# Side-chain changes in a minibinder against an HTH crp-type protein

The target is an HTH crp-type domain-containing protein from Alphaproteobacteria.

Target sequence: MADPTNGLSLWLDRLVLRSPLGVEEREAVLGLPGKVESIRANRDFVRLGEKVDRSCLILSGMAGRFGQARSGERLTTAIHISGDMADLHSAVLPTAASALQSMGETVIYRIPHRAIMEASGRYPALAQAFWRDCTVDAAILSQWSLTNARQTAIGRIAHLLAELSVRFGVGRGRDDMEFEFPLTQIQFGDATNLTAVHVNRMLRHLREAGVVAIKDRRVRVLDWKRLCAAADFDPTYLHLHQAD

Starting minibinder: MSIVEKVRELLKKNGVGSETAEIMAEQIEEVAERIKKNPTPPNIAALIKLKVELGVIVSLIMKKKKKKKKKKK

Computed backbone of the complex, before any changes:
């Protein structure tokens, strides 16, 4: 079972990449209270229109964020991984404008909004770190839109894999990095605006070129440099510089 | 018609789901008013996130409409 301390530590590691935090602020993050919940694959854990009083930290697995068209069709706008606060913004906007759904078996830690607001109120540096985390989440959303509008099919797929590698690697991509990737080819296609057939063809190309290996719902990066080149990857939007 | 009602109806006309359009239009107005009175980091971040997410949803809908036109020839 996923340990909330490990997930909080991973989120903290990401916060400190972008924001200076002292010992007291770090301890406040690690001490955030919450409830652990296991979610079976493909289940909503925040529904459109639901008013929530907790924000969800992903402890393990992956979640998708979905907007809704008038047709009723869901439109994938984000993938959230372990160490992500999927809906930190809900602390100030508690009615969900998008659904959150597990994409594989997922464990979350539901942290009370009151605890989030108390920590950020007590420590101005945490207020800056938390809300910068929210704006980076928005920057990722913008980058997906740009990539999916401008890149070739292989470029979109390579870009998503490169971004996930950096996010799982807490600011670093590298050769031989491996991460869990439970998305079906349809789900991958929804995130990159490609058909499942297109995704399959492009993944085969990357595998045959020796850039990635994909087995048992895991991705292994075999050649980080070539993955970045295929993606035309620029990680600037992730704001990975050490805090000033 | 209020600005919120005009935004809501425009979003629905562009293919955004009715519940999404209602929630986002009201939240954008609410947080914009909070910022106008007292800009705080949580409210600024929330507004940025809302506006970006809405823009992406509209963009995805328009891309699907463009695909439909191509298929019909």
């Amino acid at each position: 079972m996923a340990d909330p301390t490990n997930g909080l530590s991973l989120w903290l590691d990401r916060l400190v990449l972008r924001s200076p935090l002292g010992v007291e602020e770090r301890e406040a993050v690690l001490g955030l209270p919450g409830k652990v919940e296991s979610i079976r694959a493909n289940r909503d854990f925040v529904r459109l229109g639901e008013k929530v009083d907790r924000s969800c930290l992903i402890l393990s697995g992956m979640a998708g964020r979905f907007g809704q068209a008038r047709s009723g069709e869901r439109l994938t706008t984000a993938i959230h991984i372990s160490g992500d606060m999927a809906d930190l913004h809900s602390a100030v906007l508690p009615t969900a404008a998008s659904a959150l759904q597990s994409m594989g078996e997922t464990v979350i830690y539901r942290i009370p909004h009151r605890a989030i607001m108390e920590a950020s109120g007590r420590y101005p540096a945490l207020a800056q770190a938390f809300w910068r985390d929210c704006t980076v989440d928005a920057a990722i959303l913008s980058q997906w839109s740009l990539t999916n509008a401008r890149q070739t099919a292989i470029g979109r797929i390579a870009h998503l894999l490169a971004e996930l590698s950096v996010r799982f690697g807490v600011g670093r991509g590298r050769d031989d990095m491996e991460f869990e990737f439970p998305l079906t080819q349809i789900q991958f296609g929804d995130a990159t605006n490609l058909t499942a057939v297109h995704v399959n063809r492009m993944l085969r190309h990357l595998r045959e070129a020796g850039v990635v290996a994909i087995k048992d719902r895991r991705v292994r990066v075999l050649d980080w440099k070539r993955l970045c080149a295929a993606a035309d990857f620029d990680p600037t939007y992730l704001h990975l510089h050490q805090a000033d | 018609m209020s600005i919120v009602e005009k935004v809501r109806e425009l979003l629905k006309k562009n293919g955004v789901g009715s519940e999404t359009a209602e929630i986002m239009a009201e939240q954008i107005e609410e947080v914009a008013e909070r910022i106008k009175k007292n800009p705080t980091p949580p409210n600024i971040a929330a507004l940025i996130k809302l506006k970006v997410e809405l823009g992406v949803i509209v963009s995805l809908i328009m891309k699907k409409k463009k695909k439909k036109k191509k298929k019909k020839k």

All structures and binding effects described here come from computation, not from measurement.

## The binder's loop and the helices beside the target

Gly17→Glu + Ile48→Arg gives a far poorer predicted binder than the starting design. In the binder's loop, Gly17 forms a backbone hydrogen bond with target Gln68, while Ile48, in the third helix, only grazes target Thr135 and Ala138. The candidate cannot be placed reliably on the target. Glutamate may strain the loop, or arginine may be awkward at the edge of the interface, but the two effects cannot be separated.

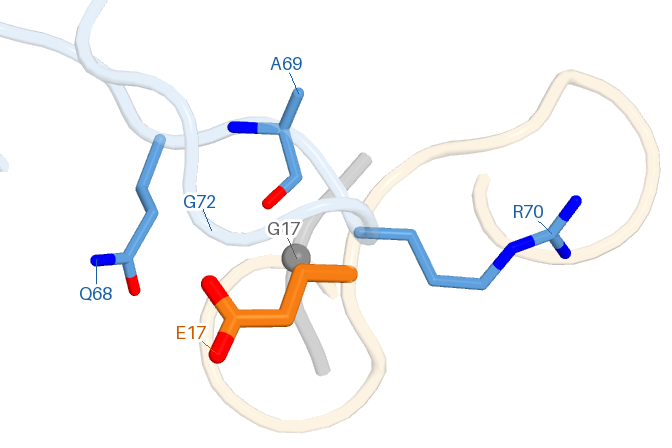
Gly17→Glu, laid onto the earlier design's pose near target Gln68, Ala69 and Arg70, with the old side chain in gray, the new one in orange and target residues in blue. Here and below, any dashes link polar atoms that lie close in one sampled model; the text counts only contacts that most of the models share.

With Pro42→Phe, the design is much less likely to bind, by the model. Pro42 sits early in the binder's third helix, against target Trp131. Phenylalanine leaves that ring for target Leu88, Ala91, Val92, Met117 and Cys134. The wider hydrophobic contact does not help, perhaps because a compact, rigid proline seats this end of the helix better.

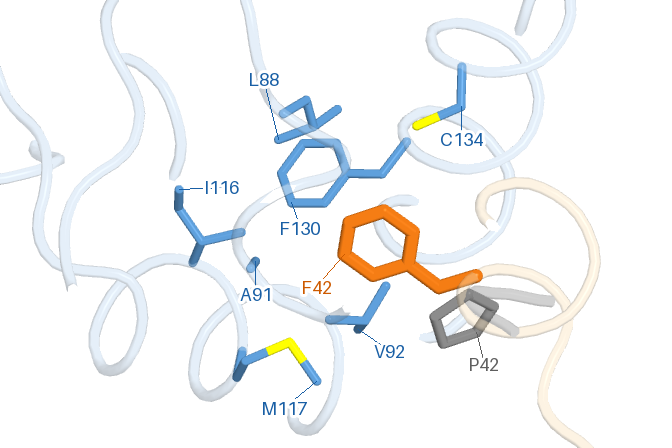
Pro42→Phe among target Leu88, Ala91, Val92, Met117 and Cys134.

Ala45→Ile + Glu53→Arg also makes a much poorer predicted binder, with no dependable bound structure. Both positions are in the binder's third helix: Ala45 rests against target Trp131, and Glu53 hydrogen-bonds to target Ser98 and touches Leu141. Isoleucine could crowd the tryptophan, and arginine brings a positive charge near target Arg65. Either could be responsible.

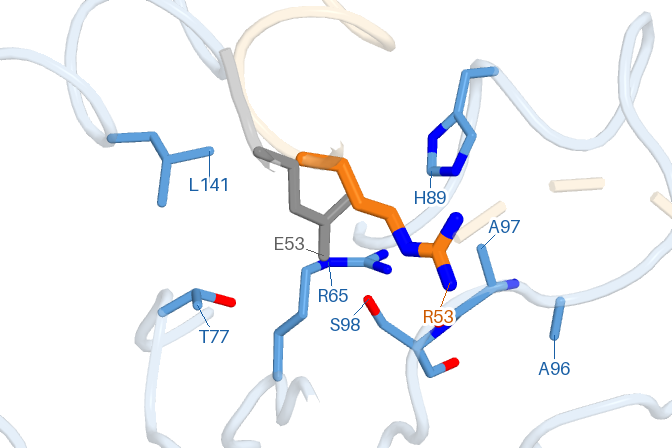
Glu53→Arg, laid onto the earlier design's pose near target Arg65, Ser98 and Leu141.

By the model, Ile23→Val leaves the design far less likely to bind. Ile23 extends from the binder's second helix onto Thr95 and Ala97 in a target loop. Valine is only one carbon smaller, yet the complex becomes uncertain. This suggests that the full reach of isoleucine is needed against these small residues.

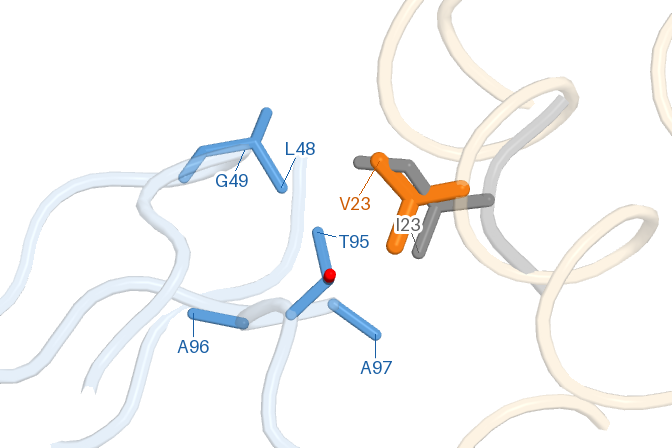
Ile23→Val beside target Thr95, Ala96 and Ala97.

Val52→Leu is a far poorer predicted binder too. Val52, midway along the binder's third helix, lies against Ala138 and Leu141 of a target helix. Leucine keeps the hydrophobic character but yields no reliable placement, possibly because the gap between the helices is too narrow for it.

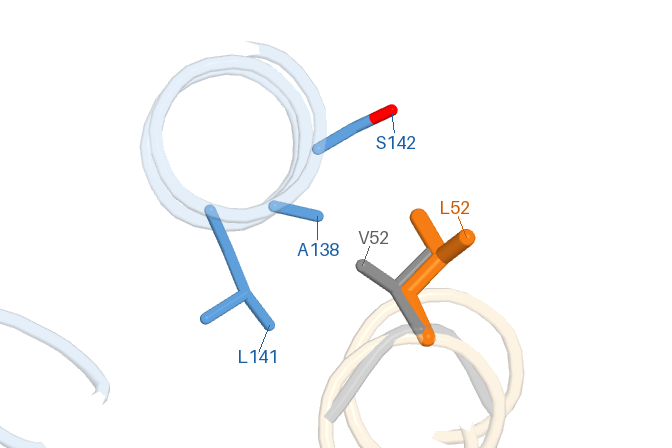
Val52→Leu facing target Ala138, Leu141 and Ser142.

Pro42→Leu is a poorer predicted binder, though by less than the phenylalanine candidate. Leucine trades the contact with target Trp131 for one with Val92, which binder Asn43 now touches as well. Both larger residues tried here abandon the tryptophan, so contact with that ring appears to matter more than added hydrophobic surface.

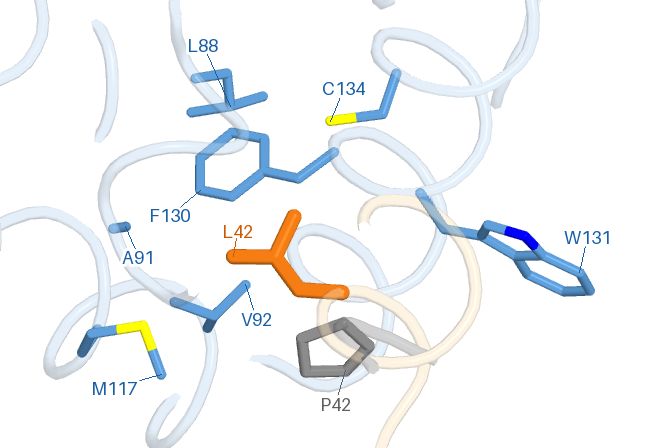
Pro42→Leu near target Val92, Trp131 and Cys134.

## The first helix and the contacts with target loops

Leu10→Ala gives a better predicted binder and becomes the current lead. Neither residue at this position in the binder's first helix makes lasting contact with the target. Binder Gln27 gains a close contact with target Thr95, but it does so in both Pro42 candidates too, so the contacts do not explain the gain. An effect on how the binder's own helices fit together is possible.

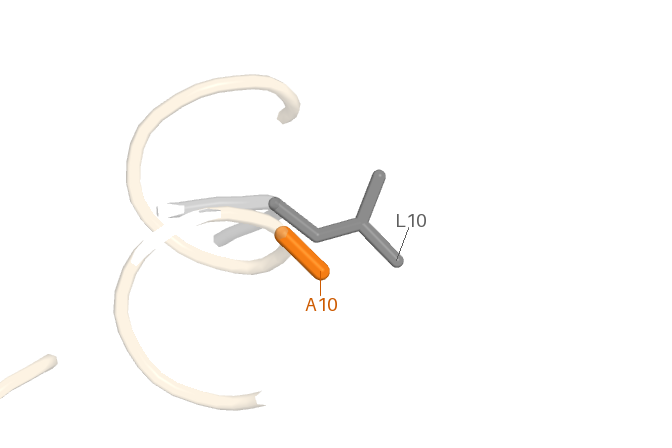
Leu10→Ala, with no target residue close enough to be drawn.

Gly15→Leu + Ile23→Val is far less likely to bind than the current lead, by the model, and has no well-defined position on the target. In the lead, loop residue Gly15 forms a backbone hydrogen bond with target Arg70, and Ile23 covers target Thr95, Ala96 and Ala97. Since Ile23→Val alone was already very costly in the starting design, this candidate says little about leucine at position 15.

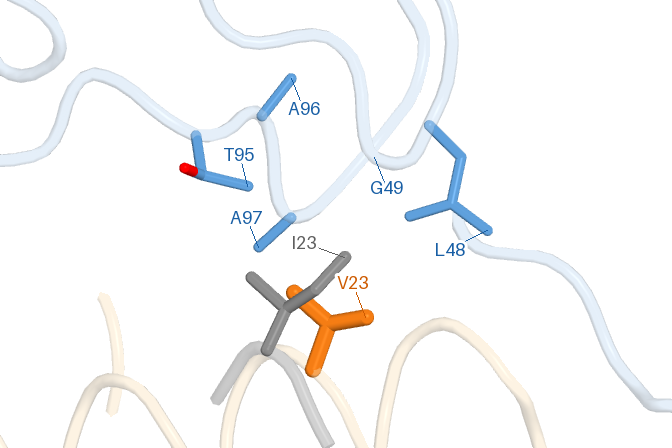
Ile23→Val in the paired candidate, near target Leu48, Thr95, Ala96 and Ala97.

Glu53→Lys produces a much poorer predicted binder. In the current lead, Glu53 forms a salt bridge with target Arg65, alongside its hydrogen bond to Ser98 and contact with Leu141. Lysine reverses the charge, and no trustworthy complex emerges. Repulsion from Arg65 is a likely cause and would fit the earlier candidate carrying arginine here.

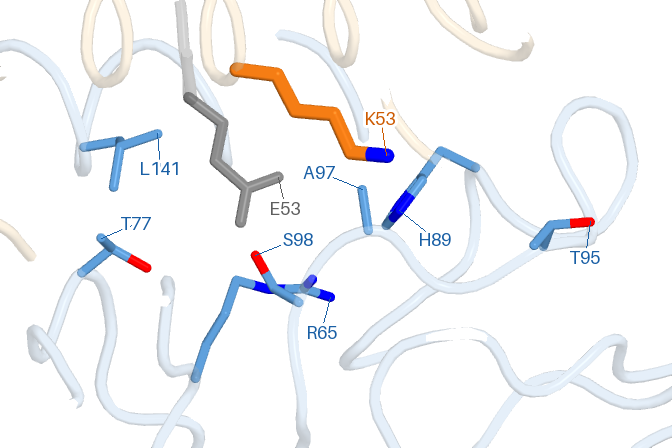
Glu53→Lys, laid onto the earlier design's pose near target Arg65, Thr77 and Ser98.

The model makes Thr20→Trp far less likely to bind. Thr20, in the binder's second helix, only brushes target Leu48, Gln68 and Ala97. Such light contact might suggest room to grow, but with tryptophan the binder finds no convincing placement. The space is probably too small for an indole ring.

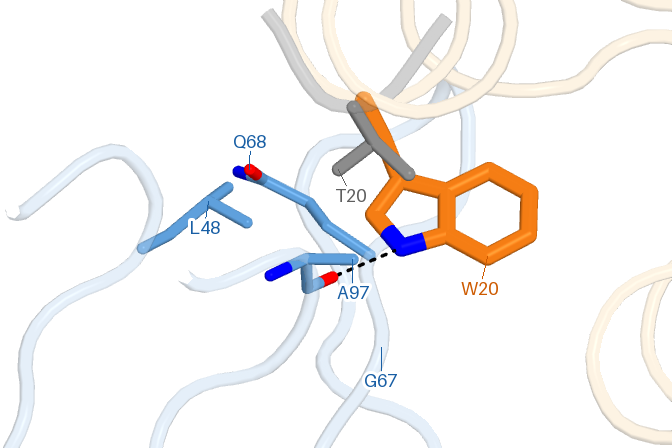
Thr20→Trp among target Leu48, Gly67, Gln68 and Ala97.

Lys12→Phe + Ile23→Tyr is a far poorer predicted binder, again without a reliable complex. Lys12, in the binder's first helix, hydrogen-bonds to target Arg70 through its backbone, which phenylalanine could in principle also do. Tyrosine puts a large ring where Ile23 meets target Thr95, Ala96 and Ala97. A close fit at position 23 would account for both this and the valine result, although Phe12 may share the blame.

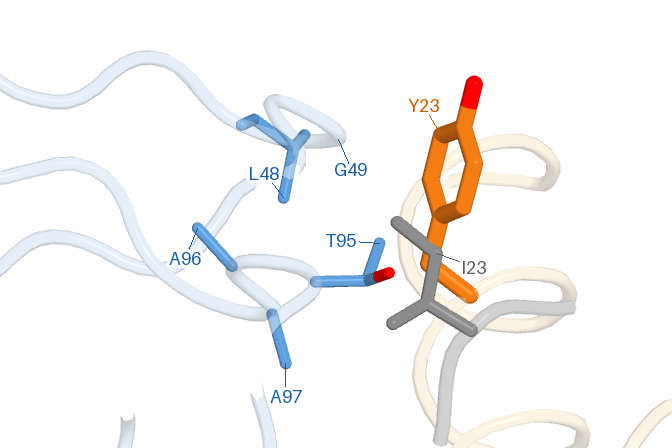
Ile23→Tyr beside target Thr95, Ala96 and Ala97.

## The third helix toward the C-terminus

With Val56→Leu + Leu60→Lys, the design is more likely to bind, by the model, and this candidate becomes the current lead, with Ala10 retained. Val56 touches target Leu141, whereas Leu56 reaches Thr77, Trp144 and Ser145. Lys60 keeps the contact Leu60 had with target Leu75 and extends it to Thr76. It also hydrogen-bonds to the backbones of target Thr76, Asp190 and Ala191, and to Asn193.

Lysine plausibly suits this site because its hydrocarbon stem can stand in for leucine while its amino group reaches backbone carbonyls. Elsewhere, binder Glu53 gains a hydrogen bond to target Thr77, while binder Gln27 loses its close contact with target Thr95 and binder Val52 its contact with target Ala138. Neither change is tested alone, so the gain belongs to the pair.

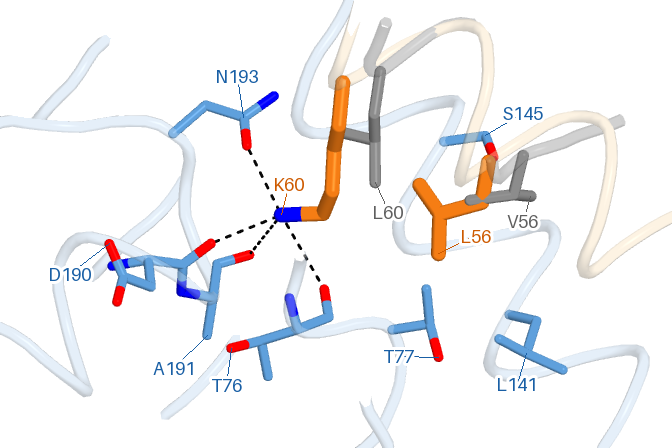
Val56→Leu + Leu60→Lys near target Thr76, Thr77, Ser145, Asp190, Ala191 and Asn193.

Ile57→Val + Ser59→His is a much poorer predicted binder than this new lead. Ile57 lies against Gly67 in a target strand, and the shorter valine only skims Gly67, Leu75 and Thr77. His59 reaches target Ala149, where Ser59 had no lasting contact. Because glycine offers no side chain, the binder may need isoleucine's length to close the gap, though a cost from histidine cannot be excluded.

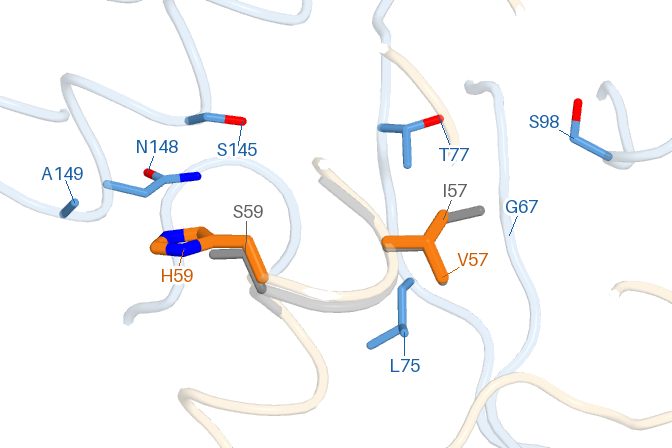
Ile57→Val + Ser59→His near target Gly67, Leu75, Thr77 and Ala149.

Lys67→Arg leaves the design about as likely to bind, by the model, and the current lead keeps its lysine. From late in the binder's third helix, either side chain hydrogen-bonds to the backbone of target Asn193. Both are long, positively charged donors, which probably makes them interchangeable here.

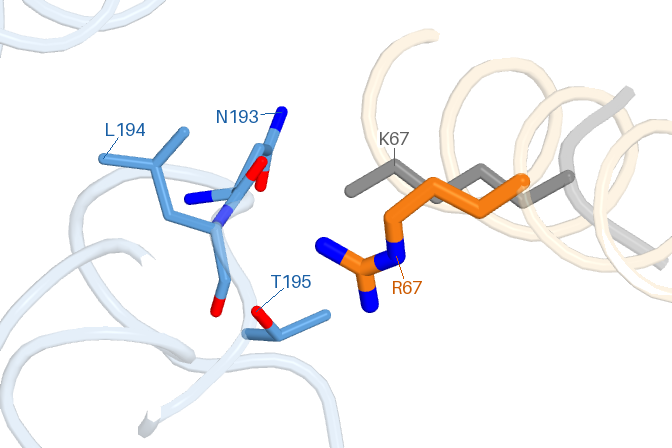
Lys67→Arg beside target Asn193, Leu194 and Thr195.

## The second helix, the loop and the central polar site

Arg34→Phe yields a far poorer predicted binder whose position on the target is uncertain. Arg34, in the binder's second helix, hydrogen-bonds to the backbone of target Val92. Phenylalanine cannot donate that bond. Although Val92 and Leu93 make this part of the target look hydrophobic, the backbone there appears to need a polar partner.

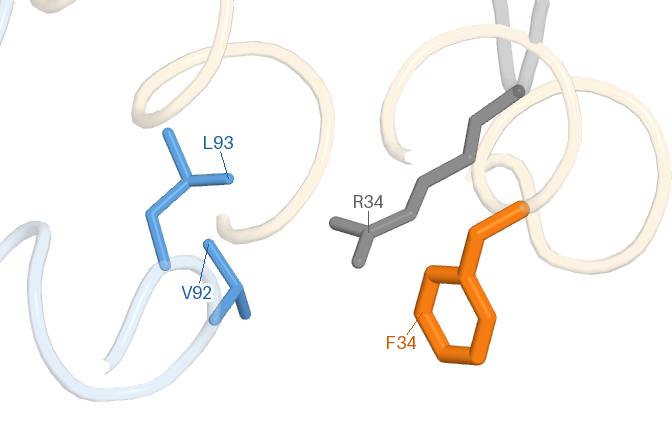
Arg34→Phe next to target Val92 and Leu93.

For Gly17→Ser + Ile57→Val, binding is much less likely, by the model. Ser17 preserves the backbone hydrogen bond with target Gln68 and adds further hydrogen bonding and contact with that residue. Val57 again falls short of a firm contact with target Gly67, and binder Pro42 and Lys49 lose contact with target Trp131 and Ala138, respectively. Val57 is common to this candidate and the His59 one, making it the likelier cause, but it is never tested alone.

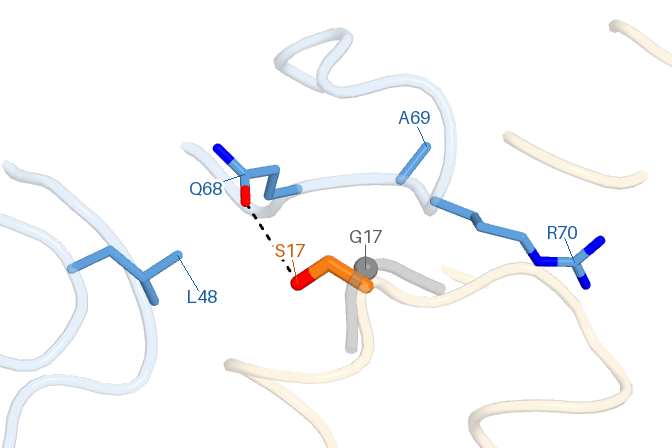
Gly17→Ser near target Leu48, Gln68, Ala69 and Arg70.

Val16→Ala makes a far poorer predicted binder, and the complex is no longer predicted with confidence. Val16 makes only glancing contact with target Gln68, Ala69 and Arg70, too little to explain the loss. It lies between the binder's Gly15 and Gly17, however, and may brace the loop so that their backbone hydrogen bonds line up.

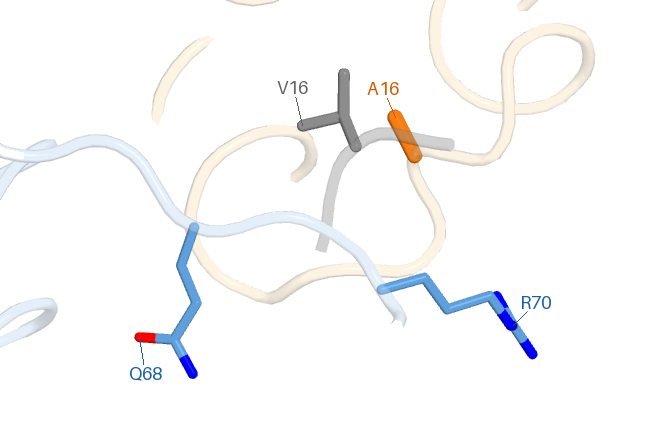
Val16→Ala near target Gln68 and Arg70.

Glu53→Asp is much less likely to bind, by the model, despite keeping the negative charge. Aspartate retains the hydrogen bonds to target Thr77 and Ser98 and the contact with Leu141, but loses the salt bridge to Arg65 and the close fit against Arg65 and Thr77. Binder Pro42 also slips off target Trp131. Taken with the lysine and arginine candidates, this suggests that position 53 needs both the charge and the length of glutamate.

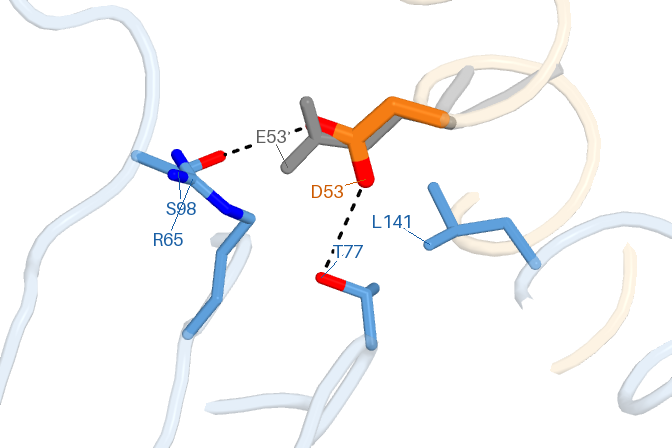
Glu53→Asp among target Arg65, Thr77, Ser98 and Leu141.

## What this target wants from a binder

The best design overall carries Leu10→Ala + Val56→Leu + Leu60→Lys. It is a far better predicted binder than the starting design, and its interface is modelled with confidence.

Final minibinder: MSIVEKVREALKKNGVGSETAEIMAEQIEEVAERIKKNPTPPNIAALIKLKVELGLIVSKIMKKKKKKKKKKK

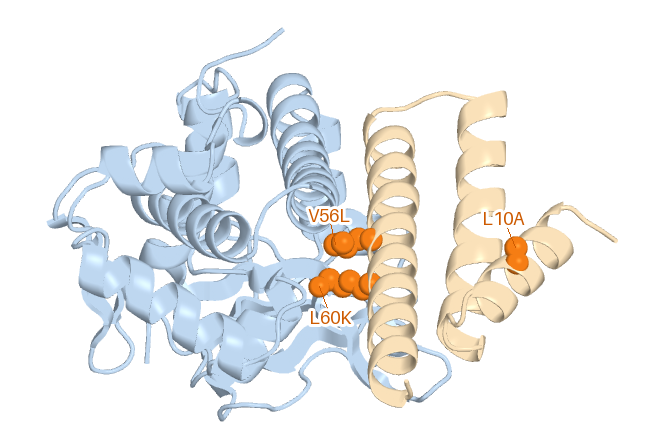
The whole final complex, with the target in pale blue, the binder in pale orange and the side chains that differ from the start as orange spheres.

The predictions favor an interface carried mainly by the binder's third helix, with closely sized side chains along it. Pro42 and Ala45 meet target Trp131, Val52 meets target Leu141, and Ile57 covers target Gly67. At the center, binder Glu53 pairs with target Arg65 and hydrogen-bonds to Thr77 and Ser98. Farther along, the favored binder pair is Leu56, against target Trp144, and Lys60, which donates hydrogen bonds to the target backbone at Thr76, Asp190 and Ala191. Binder position 67 accepts lysine or arginine.

In the second helix, the predictions favor isoleucine at 23, against target Thr95 and Ala97, and a long hydrogen-bond donor at 34 for the backbone of target Val92. They also favor keeping the binder's Gly15–Val16–Gly17 loop, which lines up with target Gln68 and Arg70, although the glycines are changed only in pairs with other positions. Away from the interface, alanine is preferred to leucine at binder position 10.

The changes to avoid in the binder, by the model, are added bulk at 20, 42 and 52, shorter side chains at 16, 23, 53 and probably 57, a positive charge at 53, and an aromatic ring in place of Arg34. Even a difference of one carbon can be very costly in these predictions, and extra contacts do not by themselves make a better predicted binder.